Engineer: The target is a bacterial PET hydrolase/cutinase-like domain-containing protein.

Target sequence: MNAAFKLTALAVGLMLSANALASNPTPPPPPPPTGGGDSGFPAVSSFDRSGPFSTTSGREGPDCTIYRPRTLGENNRRHPIIIWGNGTGASPSGYGSLLDHWASHGFVVAAANTSDAGSGQEMLACLDYLVQQNGRSTGTYADKLNVNRVGSSGHSQGGGGSIMAGQDSRITVTAPFQPYVLGLGHDSSSQRNQNGPMFLMTGSSDTLAGPRLNGRPVFRNANVPVFWGNLQGAGHFEPASNGGDYRGPSTAWYRFHLMNDGNAESLFYGSNCGLCNDRDWEVQRKGIN

Starting minibinder: MQKMIDNLEDFIQTAYDFFKANAKKDPESKKKAKDIKKLKKLFKKVKKDPDSTVEDYMSIFVGVLMMVKDHPKIAKEKAIKVWKELLK

Computed backbone of the complex, before any changes:
Amino acid sequence: MNAAFKLTALAVGLMLSANALASNPTPPPPPPPTGGGDSGFPAVSSFDRSGPFSTTSGREGPDCTIYRPRTLGENNRRHPIIIWGNGTGASPSGYGSLLDHWASHGFVVAAANTSDAGSGQEMLACLDYLVQQNGRSTGTYADKLNVNRVGSSGHSQGGGGSIMAGQDSRITVTAPFQPYVLGLGHDSSSQRNQNGPMFLMTGSSDTLAGPRLNGRPVFRNANVPVFWGNLQGAGHFEPASNGGDYRGPSTAWYRFHLMNDGNAESLFYGSNCGLCNDRDWEVQRKGIN
Amino acid sequence: MQKMIDNLEDFIQTAYDFFKANAKKDPESKKKAKDIKKLKKLFKKVKKDPDSTVEDYMSIFVGVLMMVKDHPKIAKEKAIKVWKELLK
């Protein structure tokens, strides 16, 4: 048993929030902006750097924390939604830089506060709240959300929860971060009952949500297009805080699918996709060319 | 390696028996017993698979550990035995 495994086993007993402070090389530069995607969202030159929106966050709804642009609806924008599930024992603040990062790009991010997000039900309750708020005649969210553009993400147990939530027909795209799917509220049948394409992120050094028993079955079972990126050297806590090297690619994924940002397309699509040629990523694709 | 596998099997069985015994009067225990039963089946497959790794056993261990996190007697007595073998 090697020293790296012994360090990982010790960490399981503590269930610590490790900061993902790794300064891995950035992904290849995105193509030059050709526009801001759907509904006039500003173009960005980088997916791993902050977007152009100032942000705010706070608790609201049925035990949710919302990360969002401070001002909603400028230039008649309707903001897409991302729902988020935490890893076991974690809260949204353990991912605060990642969630704020998505908000800086124009997304309204609803994180379920529960530390037991594996069923996806608390995440969907946060979506229900936002849909209701969008439908009001007045208020912060009134007529300012694109409720037809909703992503589902989460880490570990919450990654399994994001797949569970993906069975809801309102979820049009998913991006599970190192999903744990061997129980904790997750039903493996959900993997065959998805509604939109999936960016499945795993880590080659993840000994807690190991890809062989977690990500690989999800990839095989999914009834939708899947981009499976296995990040070389990434341990279980890479997604913590700022999302590590998942931050850029996951932002690109959501900008492409939720904002029609064409500058993100070549990272995932085509015979020479950007992540396919990135040494840090082992890529497999199903229904994505 | 074999001693860790044996301790993990004992841990899985102990957790299963606990939640099974409470399943009639506690719906949450019933759900956990079903989940652990699935993990028992997976554990048997992992034991038979020559390509299995310590990481596969760790993923199963984490699942059971999280289900018993509010039951410290089970975690203290059985999970620690698995931990000790993983640290060697």

All structures and binding effects here are computed predictions, not measurements.

Engineer: Met66→Val in the binder is predicted to impair recognition. True?

Analyst: Not true; predicted recognition improves, and this mutant becomes the parent. Both side chains, on helix 3, touch target Thr88 and Leu184. Contacts don't explain the gain, though the less flexible valine may be cheaper to hold in place.

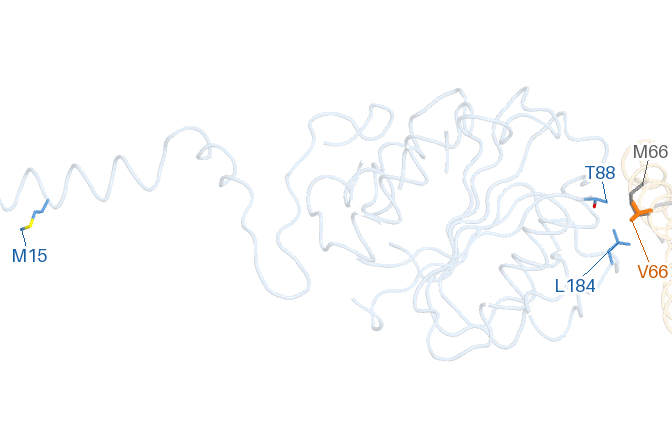
Met66→Val beside target Met15, Thr88 and Leu184, with the old side chain gray, the new orange and target residues blue. The close-ups each come from a single predicted structure, whose polar contacts are dashed; the discussion ignores those that don't recur across predictions.

Engineer: Do Asp35→Glu, Asp56→Leu and Val62→Ala loosen the modelled hold?

Analyst: Yes, greatly. Glu35 gains a hydrogen bond to the backbone of target Leu184, but Leu56 cannot keep the salt bridge to target Arg212, and Ala62 only grazes target Leu208, which valine rested against. Either loss could contribute.

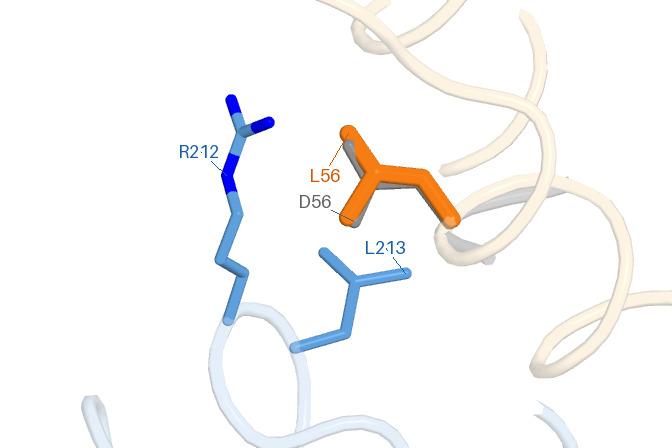
Asp56→Leu beside target Arg212 and Leu213.

Engineer: Would Glu55→Gly be expected to bind better or worse than the parent?

Analyst: Worse, in the prediction. Glutamate lies against target Thr207, which glycine hardly reaches. Glycine may also destabilize helix 3.

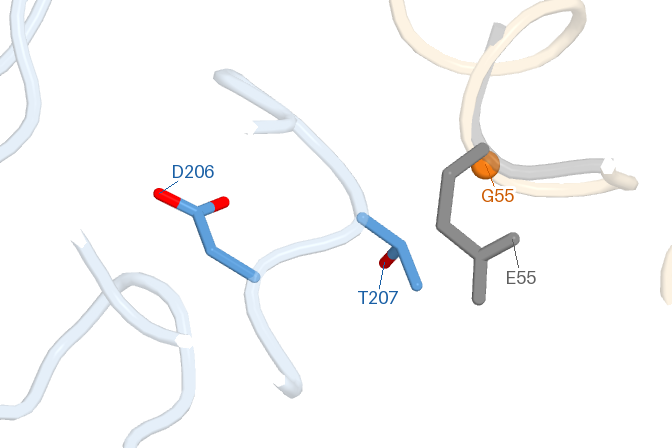
Glu55→Gly beside target Asp206 and Thr207.

Engineer: Do you estimate that Ser59→Asn strengthens, weakens or preserves binding?

Analyst: Strengthens, by this estimate, and it is kept. This helix 3 position retains its hydrogen bonds to target Tyr180 and Gly210, trades the backbone of target Leu208 for that of Thr207, and adds a bond to target Asn214. The longer amide probably reaches more polar partners.

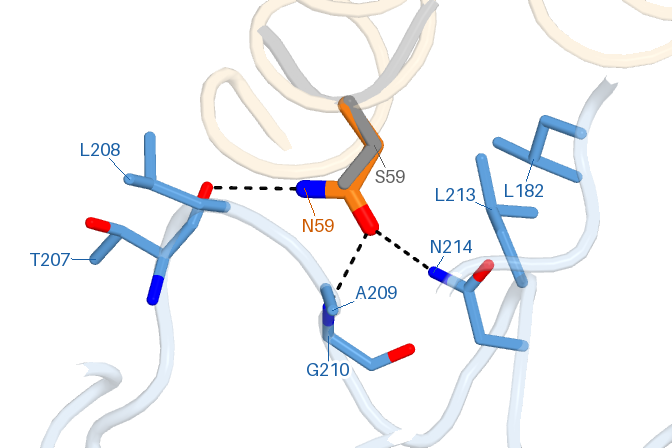
Ser59→Asn, with the old binder laid onto the new pose, near target Thr207, Leu208, Gly210 and Asn214.

Engineer: Is predicted binding better with Gly63→Leu, Ala75→Tyr and Ile80→Gln?

Analyst: No, it is far worse, with no reliable placement of the binder. Gly63's backbone hydrogen-bonds to target Tyr180, so leucine may not fit there. The other two positions had no stable target contact, but their substitutions could disturb helix 4.

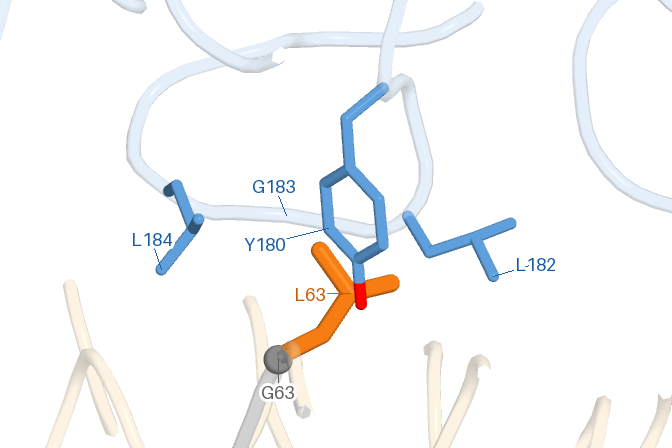
Gly63→Leu, laid onto the parent's pose, beside target Tyr180, Leu182, Gly183 and Leu184.

Engineer: Explain what Ser29→Asn, Ile36→Leu and Met67→Ser do to modelled binding.

Analyst: They enhance it in the model, and all three are carried forward. Positions 29 and 36 stay off the target. Ser67 gives up most of methionine's contact with target Leu184, while binder Val62 gains contact with target Tyr180. A smaller residue might let helix 3 settle, but no substitution can be credited alone.

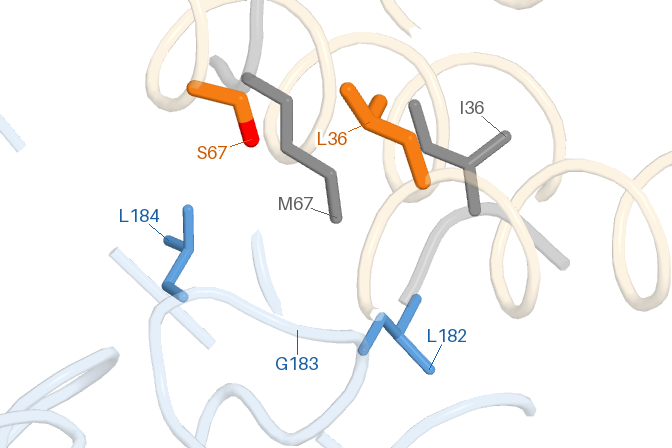
Met67→Ser and Ile36→Leu near target Leu182, Gly183 and Leu184.

Engineer: Asp35→His would impair predicted recognition. True?

Analyst: True, it is predicted to suffer. From helix 2, aspartate hydrogen-bonds to the backbone of target Gly185; histidine bonds to that of Leu182 instead. Despite some new contacts, binder Leu39 and Val66 lose their packing, suggesting that the ring suits this loop less well.

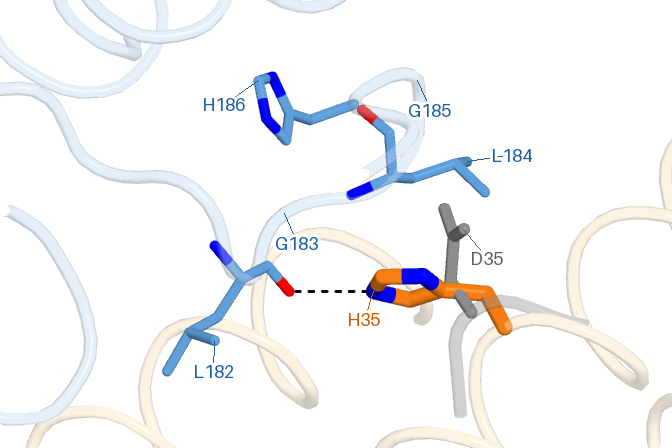
Asp35→His beside the target loop from Leu182 to His186.

Engineer: Do Asp56→Glu, Ser67→Ala and Lys88→Pro reduce the computed hold?

Analyst: Yes, sharply. Glu56 keeps the salt bridge to target Arg212, and position 67 still just brushes target Leu184. Pro88 loses a backbone hydrogen bond to target Lys6, the binder shifts, and its Val62 leaves target Tyr180. The cause is unresolved, but keeping the charge at 56 isn't enough here.

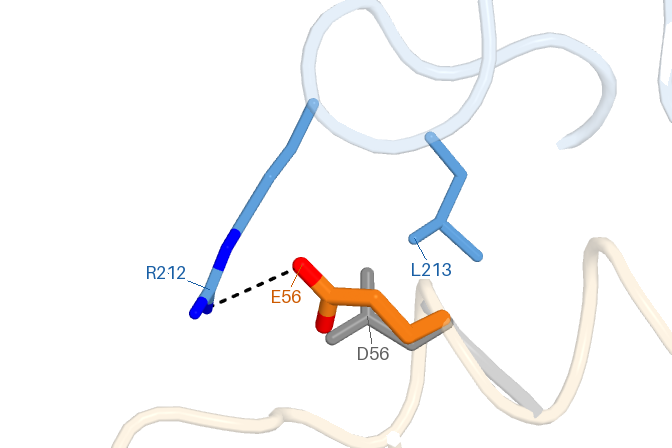
Asp56→Glu beside target Arg212 and Leu213.

Engineer: Should the mutant with Lys38→Trp, Glu55→Arg and Leu65→Trp bind better or worse in the model?

Analyst: Neither; it is predicted to be about the same, so the parent stays. In a shifted pose, Trp38 meets target Leu182 while binder Leu39 leaves it. Arg55 still touches target Thr207, loses Phe5 and bonds to the backbone of Ser204. Position 65 loses target Leu16. Gains and losses may cancel.

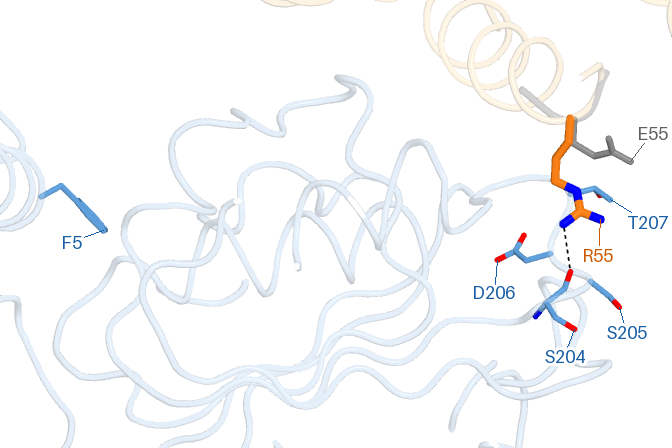
Glu55→Arg near target Phe5, Ser204 and Thr207.

Engineer: What is your estimate for Leu42→Asp, Phe61→His and Leu87→Arg?

Analyst: Together they weaken predicted binding. Asp42 largely abandons target Leu182, a greasy partner ill suited to a charge. Positions 61 and 87 had little or no target contact. The binder also moves, breaking the salt bridge from its Lys69 to target Asp116, so the blame may be shared.

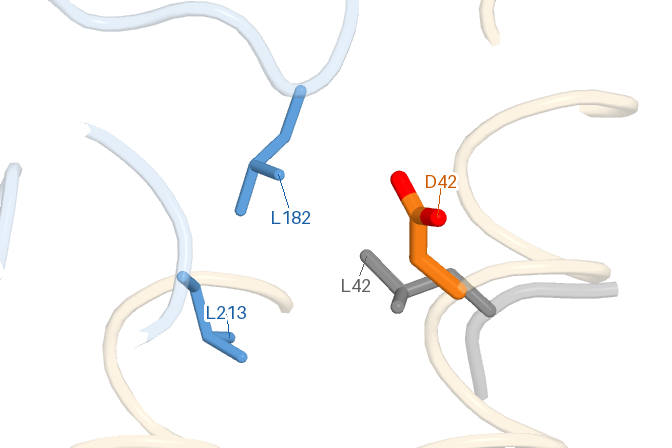
Leu42→Asp near target Leu182 and Leu213.

Engineer: Does computed binding improve with Asp35→Asn, Glu85→Asn and Leu86→Ile?

Analyst: No, it is much worse. Like histidine, Asn35 bonds to target Leu182 instead of Gly185, and binder Val66 again loses its packing. On helix 4, positions 85 and 86 lose a faint contact with target Met1 and a fuller one with Phe5, respectively, which may also matter.

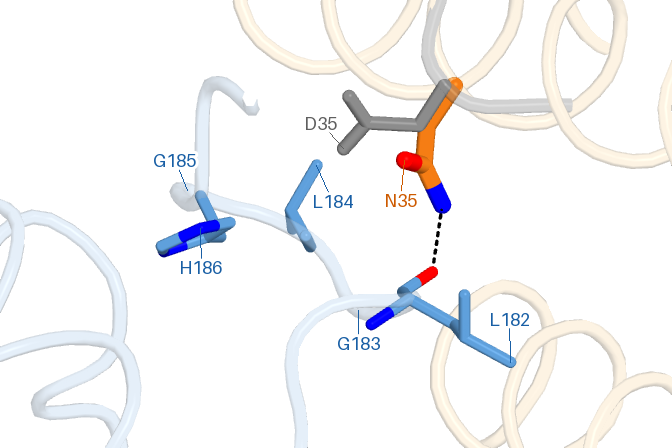
Asp35→Asn beside the target loop from Leu182 to His186.

Engineer: Explain the predicted effect of Asp35→Arg, Asp56→Ile and Trp83→Glu.

Analyst: They severely impair modelled binding, leaving no trustworthy pose. They remove the aspartates that engaged target Gly185 and Arg212, plus a ring resting on target Ala9, Leu10 and Gly13. Any of these could be responsible.

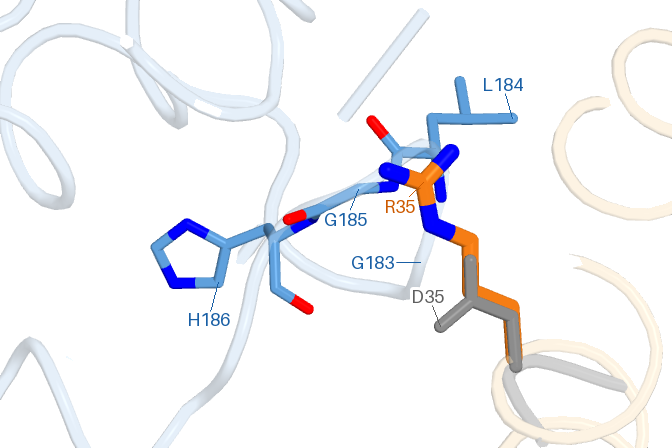
Asp35→Arg, laid onto the parent's pose, beside target Gly183, Leu184, Gly185 and His186.

Engineer: Asp56→Leu alone is expected to impair recognition. True?

Analyst: True, predicted recognition falls steeply. Leucine touches target Arg212 and Leu213 but forms no salt bridge, and binder Asp35 and Val62 lose contacts too. Packing apparently cannot replace the charge pair, which could also account for the earlier triple mutant containing Leu56.

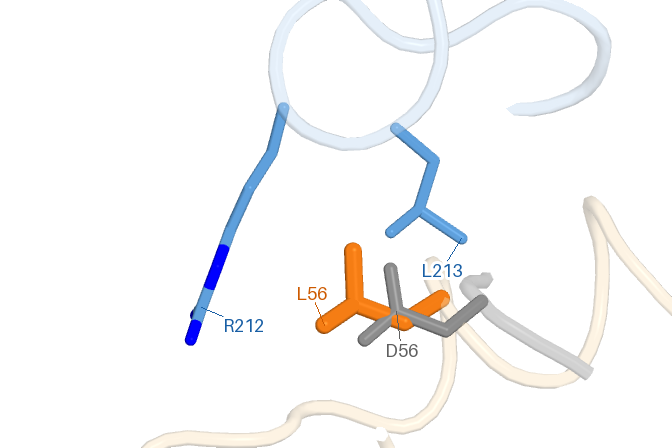
Asp56→Leu beside target Arg212 and Leu213.

Engineer: Do Leu39→Ile, Leu42→Gln and Val66→Ala loosen the predicted hold?

Analyst: No, the modelled hold is essentially unaffected, and the parent stays. Ile39 only skims target Leu182, but Gln42, unlike aspartate, still lies against it. Ala66 keeps target Leu184 and loses Thr88. A new hydrogen bond from binder Lys38 to the backbone of target His186 may help compensate.

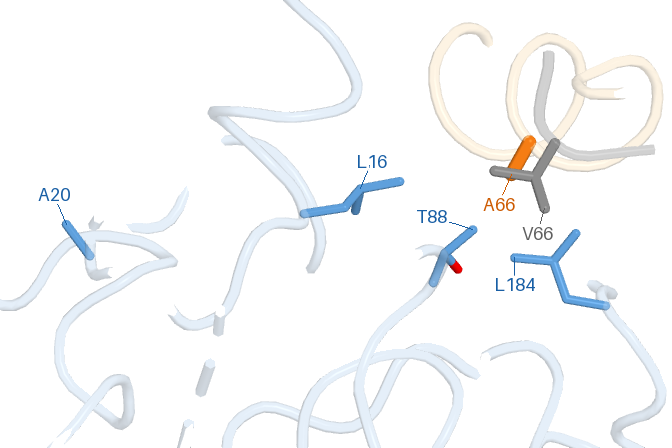
Val66→Ala near target Leu16, Ala20, Thr88 and Leu184.

Engineer: Would Lys31→Gln, Val54→Lys and Ala75→Gly bind better or worse than the parent, as modelled?

Analyst: Better, in the prediction, and this becomes the parent. Gln31 newly grazes target Gly185, Lys54 gives up valine's contact with target Phe5, and position 75 stays off the target. The pose shifts, but these contacts don't explain the gain.

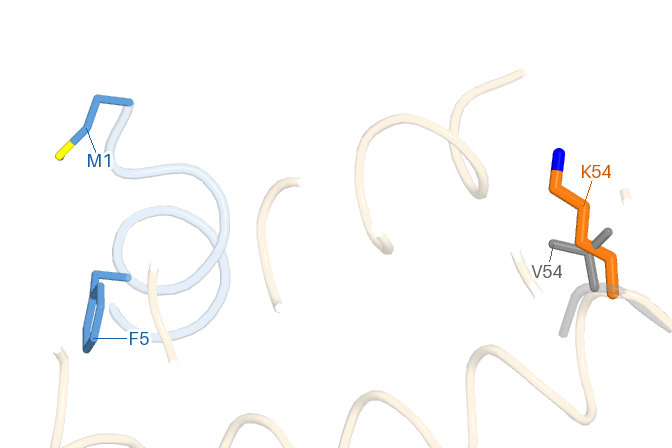
Val54→Lys near target Met1 and Phe5.

Engineer: Do you estimate that Asp51→Gly strengthens, weakens or preserves binding?

Analyst: Preserves it, by this estimate, so it isn't adopted. This loop position has only marginal contact with target Arg212 either way, so there is probably little to lose.

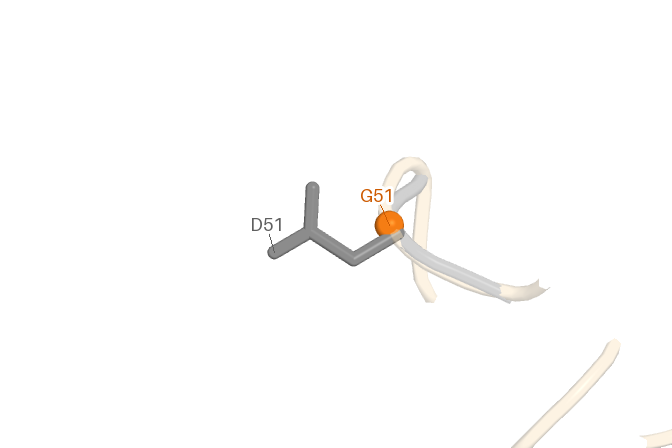
Asp51→Gly, with no target residue close enough to be drawn.

Engineer: Which design is best overall?

Analyst: The current parent, carrying Ser29→Asn, Lys31→Gln, Ile36→Leu, Val54→Lys, Ser59→Asn, Met66→Val, Met67→Ser and Ala75→Gly. It is predicted to bind far better than the start, with a confidently modelled interface.

Final sequence: MQKMIDNLEDFIQTAYDFFKANAKKDPENKQKAKDLKKLKKLFKKVKKDPDSTKEDYMNIFVGVLVSVKDHPKIGKEKAIKVWKELLK

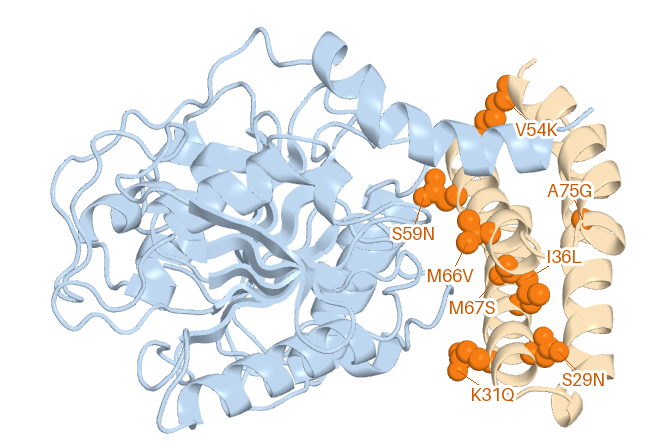
The final complex, with the target pale blue, the binder pale orange and side chains that differ from the start as orange spheres.

Engineer: What does this target want from a binder?

Analyst: The predictions favor polar anchors on helices 2 and 3: Asp56 paired with target Arg212, Asn59 bonding to target Thr207, Gly210 and Asn214, and Asp35 engaging the backbone around target Gly185. Binder Asp49 and Lys69 add salt bridges to target Arg212 and Asp116, though neither was varied.

Around these, they favor modest nonpolar side chains: Val62 against target Tyr180 and Leu208, Val66 against target Thr88 and Leu184, and Leu39 and Leu42 against target Leu182, where some variation seems tolerated. Position 55 appears to need a side chain that reaches target Thr207, and 63 probably needs to stay tiny. Helix 4, including Trp83, meets the target's N-terminal helix, but its partners change with the pose.

The clearest things to avoid are leucine at 56, histidine at 35 and glycine at 55. Bulk at 63 and a charge at 42 are also suspect, though they were only tried alongside other substitutions.